The target was the DUF302 domain-containing protein from Thiospirillum jenense.

Target sequence: MVAGHLRAYRILTACNPCLVQQALRSEPNIGLLFPCNIVVREGSSGYVTVAFLDPILAVQRIENPSITTIAVEIRHCFDRIIQTLPSNEYLYV

Starting minibinder sequence: DYPSVTINKKEFIRYLKIVMKFIKKLRKENGEELVYVEEKIAKKAVKEVIEEEKASKKETRLLKKFAEKLVKEKNPKLVLQIIEQLAKFFGIN

All structures, and the effects of all substitutions, were computed rather than measured.

## Step 1

Against the target, the binder with Lys65 to Leu and Phe66 to Ser was predicted to perform on par with the starting design, which was retained. In the binder's third helix, Leu65 lacked lysine's hydrogen bond to the backbone of target Gln83, while Ser66 still met target Thr84. Neither original side chain appeared essential.

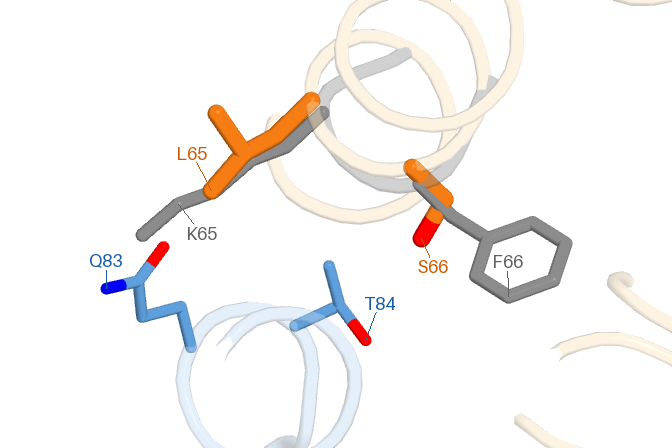
Lys65 to Leu and Phe66 to Ser near target Gln83 and Thr84, with old side chains gray, new ones orange and target residues blue. Only one of the repeated predictions is pictured each time, with dashes for its possible hydrogen bonds; some don't hold up in repeat predictions, and the text doesn't count them.

## Step 2

With Leu78 to Met and Gln85 to Glu, both in the binder's fourth helix, the modelled complex was about as stable as before, and neither was kept. Met78, also hydrophobic, preserved packing against target Ala14, Ile74 and Cys77. Glu85 traded a hydrogen bond to the target's Thr13 backbone for a salt bridge with its Arg10.

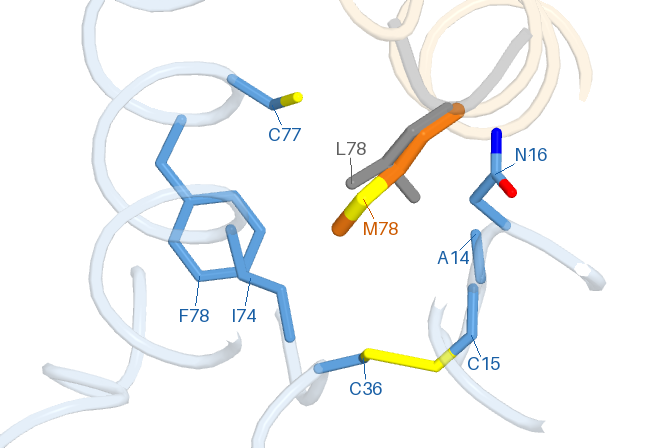
Leu78 to Met beside target Ala14, Ile74 and Cys77.

## Step 3

Following Thr6 to Leu and Val79 to Phe, predicted binding was enhanced, and both were carried forward. On the binder's strand, Leu6 lost a hydrogen bond to target Thr49 but reached target Glu89 and Leu91, pairing backbones with Glu89. In the fourth helix, the larger Phe79 added target Arg80 to valine's contacts with Cys77 and Ile81. Either gain in packing could have helped.

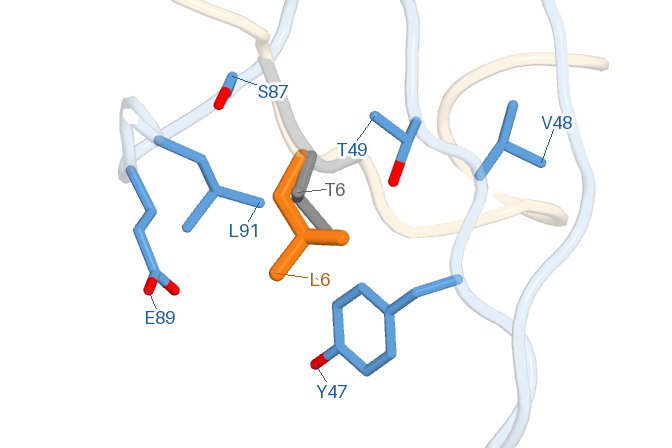
Thr6 to Leu among target Tyr47, Thr49, Glu89 and Leu91.

## Step 4

Pro3 to Met, with the reversion of Leu6 to Thr, was expected to strengthen the complex, and this became the best design so far. Pro3 had rested on target Tyr90 and Tyr92. The longer Met3 also reached target Phe52, Asp54, Arg75 and Phe78, and regained a backbone hydrogen bond with Phe52 lost in step 3. Thr6 paired with the backbones of target Asn88 and Glu89. Methionine's reach offered a plausible explanation, although it was not tested alone.

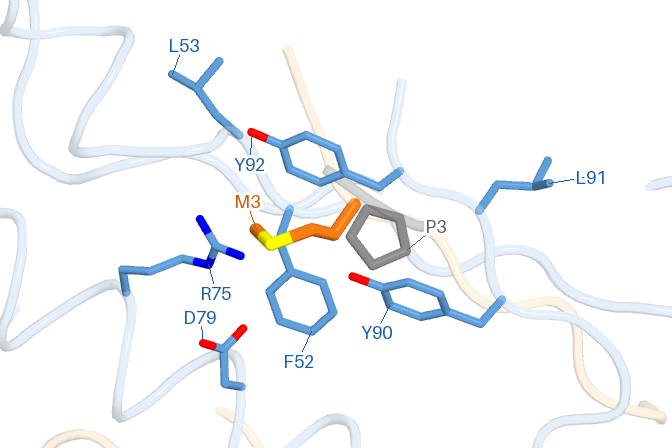
Pro3 to Met among target Phe52, Arg75, Tyr90 and Tyr92.

## Step 5

The Asn8 to Lys and Gln81 to Asn variant performed about as well in prediction as the best design so far, and was set aside. Lys8, at the end of the binder's strand, kept the contacts with target Tyr47 and Asn88. The shorter Asn81 lost a hydrogen bond to the backbone of target Cys15, apparently at little cost.

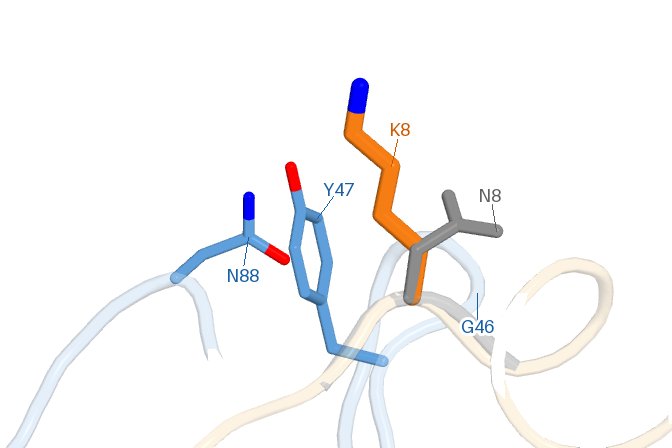
Asn8 to Lys beside target Tyr47 and Asn88.

## Step 6

Once the binder acquired Thr6 to Asn and Leu78 to Tyr, computed stability stayed much the same, so neither was adopted. Asn6 exchanged packing on target Tyr47 for a hydrogen bond to target Thr49, preserving the backbone pairing. Tyr78 left target Ile74 and reached Asn16, suggesting that this site had room for a ring.

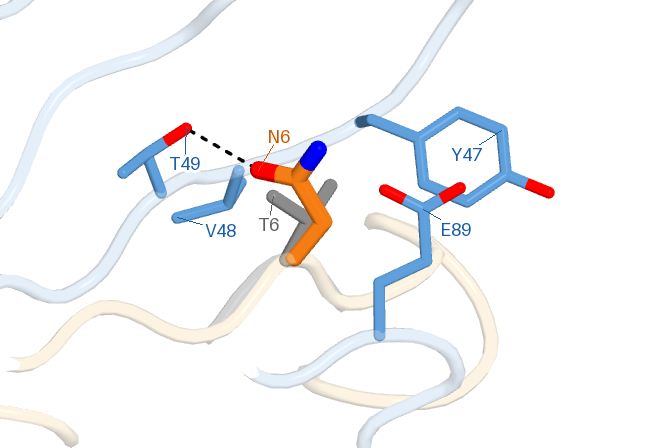
Thr6 to Asn near target Tyr47, Thr49 and Glu89.

## Step 7

After Glu11 to Asp and Gln85 to Glu, predicted binding was essentially unaltered, and both were dropped. The shorter Asp11, in the binder's first helix, only grazed target Pro86. Glu85 stayed against target Leu12 but again lost the Thr13 hydrogen bond, this time without a compensating salt bridge.

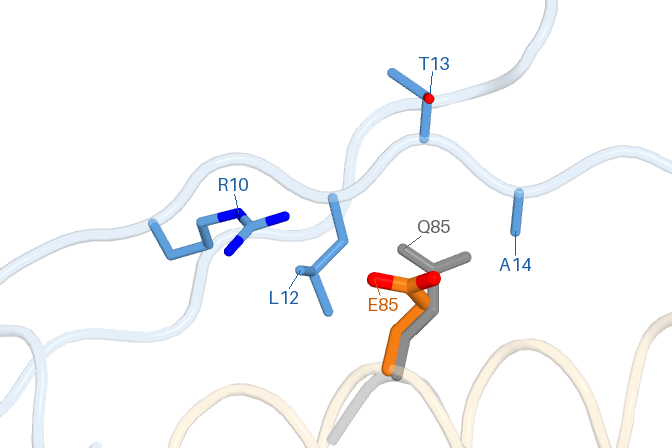
Gln85 to Glu near target Arg10, Leu12 and Thr13.

## Step 8

Leu62 to Met and Lys74 to Glu were expected to leave the complex about as strong, and were not retained. Met62, in the binder's third helix, largely withdrew from target Pro86. Reversing the charge at loop position 74 removed a salt bridge with target Glu73, which therefore seemed dispensable.

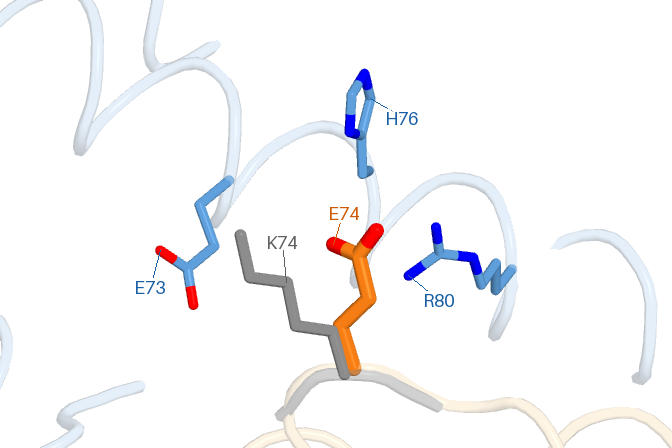
Lys74 to Glu near target Glu73, His76 and Arg80.

## Step 9

The Ile7 to Tyr and Phe79 to Tyr variant was predicted to perform far worse than the best design so far, and was discarded. On the strand, Tyr7 kept isoleucine's contacts with target Leu85, Pro86 and Ser87 and added Val50. Tyr79 kept its packing and gained a hydrogen bond to target Thr84. These contacts did not explain the decline, though crowding or burial of a polar hydroxyl was possible.

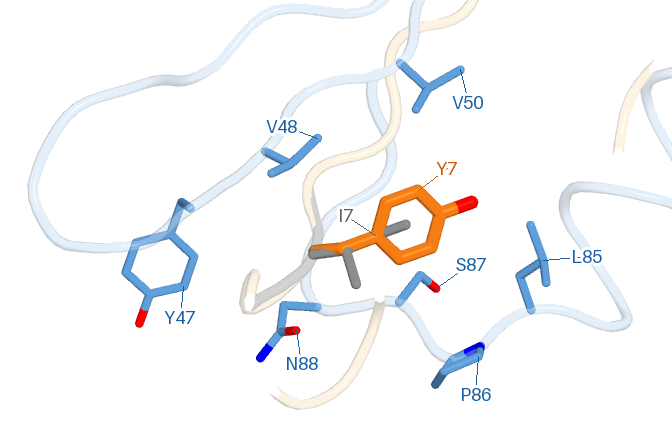
Ile7 to Tyr among target Val48, Val50, Leu85 and Pro86.

## Step 10

With Ile7 to Pro and Leu86 to Ala, the modelled complex was far less stable, and neither was kept. Pro7 retained a backbone hydrogen bond with target Val48 but lost packing on Leu85 and Ser87. In the fourth helix, Leu86 had covered target Leu12, Val40 and Val50, whereas alanine scarcely reached Leu12. Lost hydrophobic packing at either site, or proline's poor fit in a strand, could have been responsible.

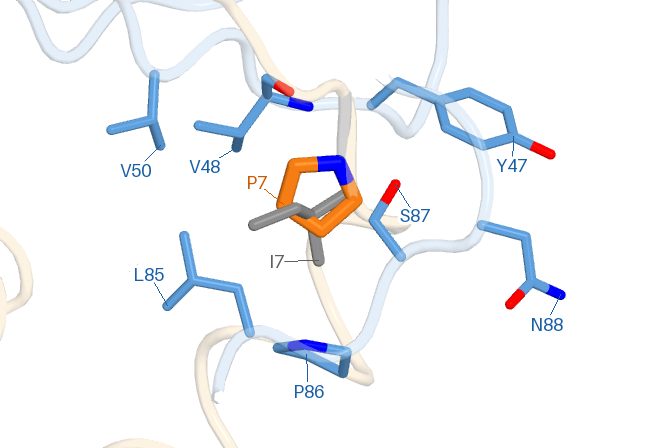
Ile7 to Pro near target Val48, Leu85 and Ser87.

## Step 11

Following Met3 to Gly and Leu78 to Trp, predicted binding was greatly reduced, and both were rejected. Gly3 kept the backbone bond to target Phe52 but lost all of methionine's packing. Trp78 gained hydrogen bonds to the target backbone at Ala14 and Cys15, while its binder neighbor Phe79 left target Cys77. The emptied site at position 3 was a likely cause, though tryptophan's bulk may have contributed.

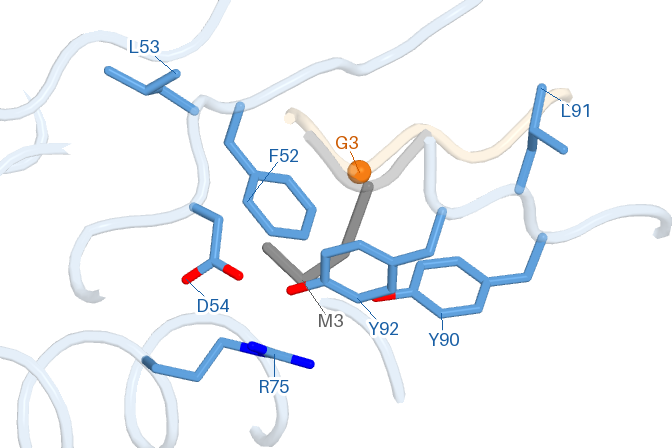
Met3 to Gly among target Phe52, Arg75, Tyr90 and Tyr92.

## Step 12

Lys74 to Ala and Leu78 to Arg were expected to weaken the complex, and were not adopted. Ala74 lost the salt bridge with target Glu73. Arg78 left target Ala14 and Cys15 for Leu19, and binder Gln81 lost its bond to Cys15. Because losing the salt bridge was tolerated in step 8, the charge placed on a largely nonpolar patch was the likelier cause.

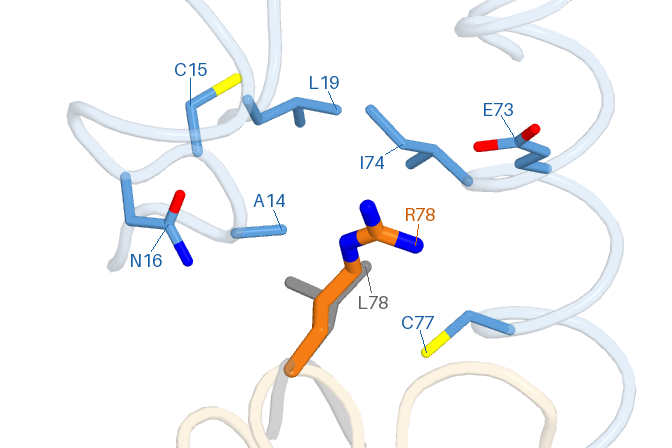
Leu78 to Arg near target Ala14, Cys15, Leu19 and Ile74.

## Step 13

The Val5 to Ile and Asn8 to Ile variant was predicted to match the best design so far, which stayed in place. On the strand, Ile5's extra carbon added contacts with target Phe52 and Ile82 without evident benefit. Ile8 kept the backbone hydrogen bond to target Asn88 and the packing on Tyr47.

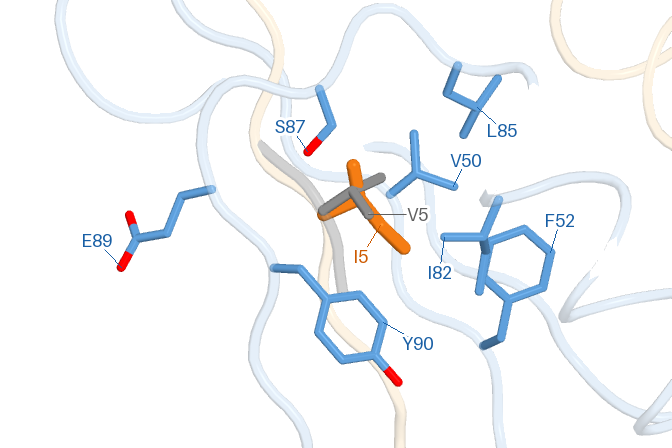
Val5 to Ile among target Val50, Phe52, Ile82 and Tyr90.

## Step 14

Given Asn8 to Thr and Tyr15 to Phe, the computed complex was about as stable as before, and neither was carried forward. Thr8 reproduced asparagine's contacts. In the first helix, Phe15 lost the hydrogen bonds to target Thr84 but packed against Thr84, Leu85 and Pro86, suggesting that the ring sufficed.

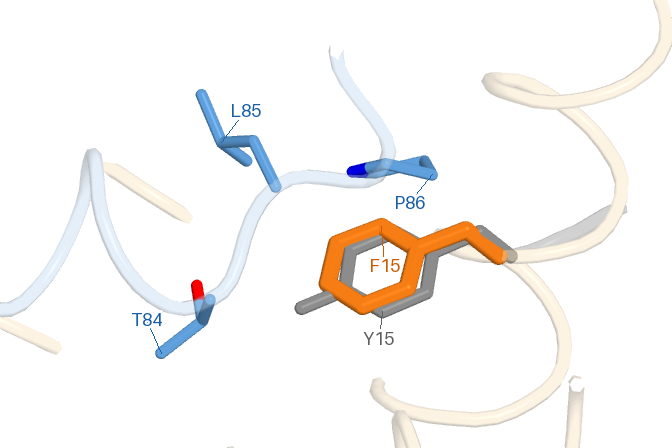
Tyr15 to Phe beside target Thr84, Leu85 and Pro86.

## Step 15

After Asp1 to Ser and Lys69 to Ser, predicted binding was enhanced, giving a new best design so far. At the binder's N terminus, Ser1 kept the backbone pairing with target Asp54, left Leu57 and hydrogen-bonded to the Val93 backbone. Ser69, in the third helix, gave up lysine's contacts with target Gln83, while binder Asn75 gained packing on target Asn16. Removing like charges near target Asp54 and Arg80 may have helped, but the two effects were not separated.

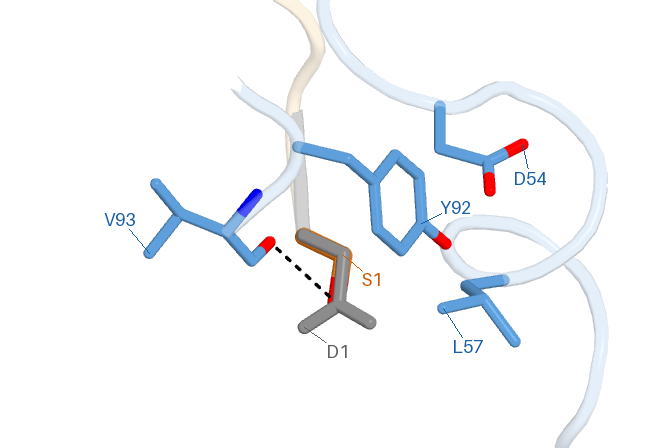
Asp1 to Ser near target Asp54, Tyr92 and Val93.

## Step 16

Val5 to Trp and Thr6 to Phe were expected to weaken the complex, and were discarded. Trp5 reached target Phe52, Ile82 and Leu85, while binder Met3 lost target Phe78 and Ile82. Phe6 lost packing on target Tyr47 and backbone pairing with Asn88. The two large rings may have crowded the strand and displaced methionine.

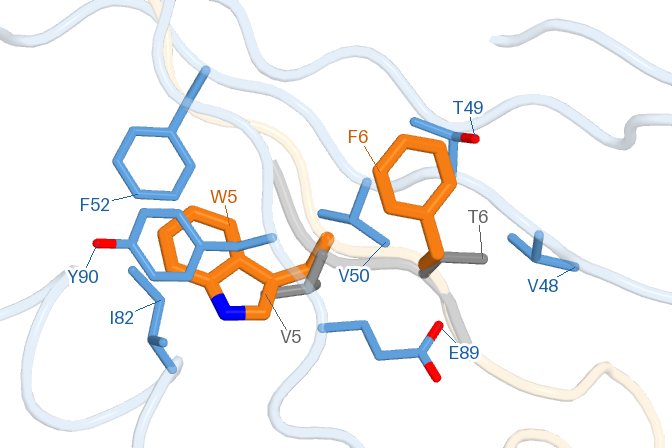
Val5 to Trp and Thr6 to Phe near target Phe52, Ile82 and Glu89.

## Final design and target preferences

The best design overall came from step 15 and was predicted to bind far better than the start, with a confidently modelled interface. It carried Asp1 to Ser, Pro3 to Met, Lys69 to Ser and Val79 to Phe.

Final sequence: SYMSVTINKKEFIRYLKIVMKFIKKLRKENGEELVYVEEKIAKKAVKEVIEEEKASKKETRLLKKFAESLVKEKNPKLFLQIIEQLAKFFGIN

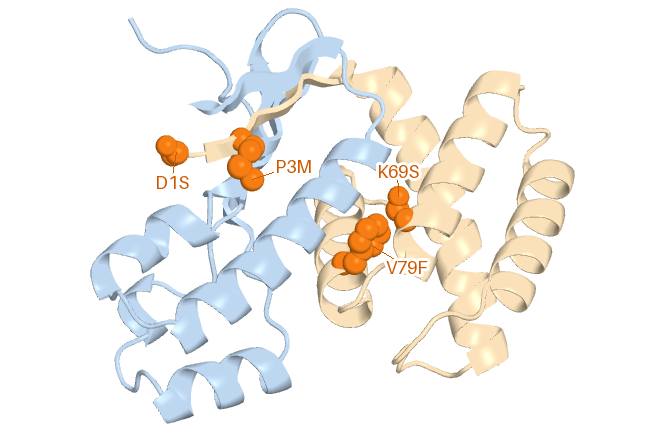
The final complex, with the target pale blue, the binder pale orange and side chains that differ from the start as orange spheres.

The predictions favored a binder strand pairing with two target segments, Val48 to Asp54 and Asn88 to Val93. Along it they favored serine at position 1, a long hydrophobic side chain at 3, valine or isoleucine at 5 and isoleucine at 7. Positions 6 and 8 accepted varied residues, probably because their backbones did much of the work.

On the binder's helices, the favored residues were an aromatic at 15 against target Pro86, serine at 69, an uncharged leucine, methionine or tyrosine at 78, phenylalanine at 79 against target Ile81, and leucine at 86 against target Leu12, Val40 and Val50. Binder Lys9, Phe12, Ile82, Phe89 and Phe90 also lined the interface but were never varied. Polar contacts from binder positions 65, 74, 81 and 85 appeared individually dispensable.

The predictions disfavored designs that stripped hydrophobic side chains from positions 3 or 86, put proline or bulky rings in the middle of the strand, or placed arginine at 78. Because substitutions always came in pairs, these assignments remained inferences.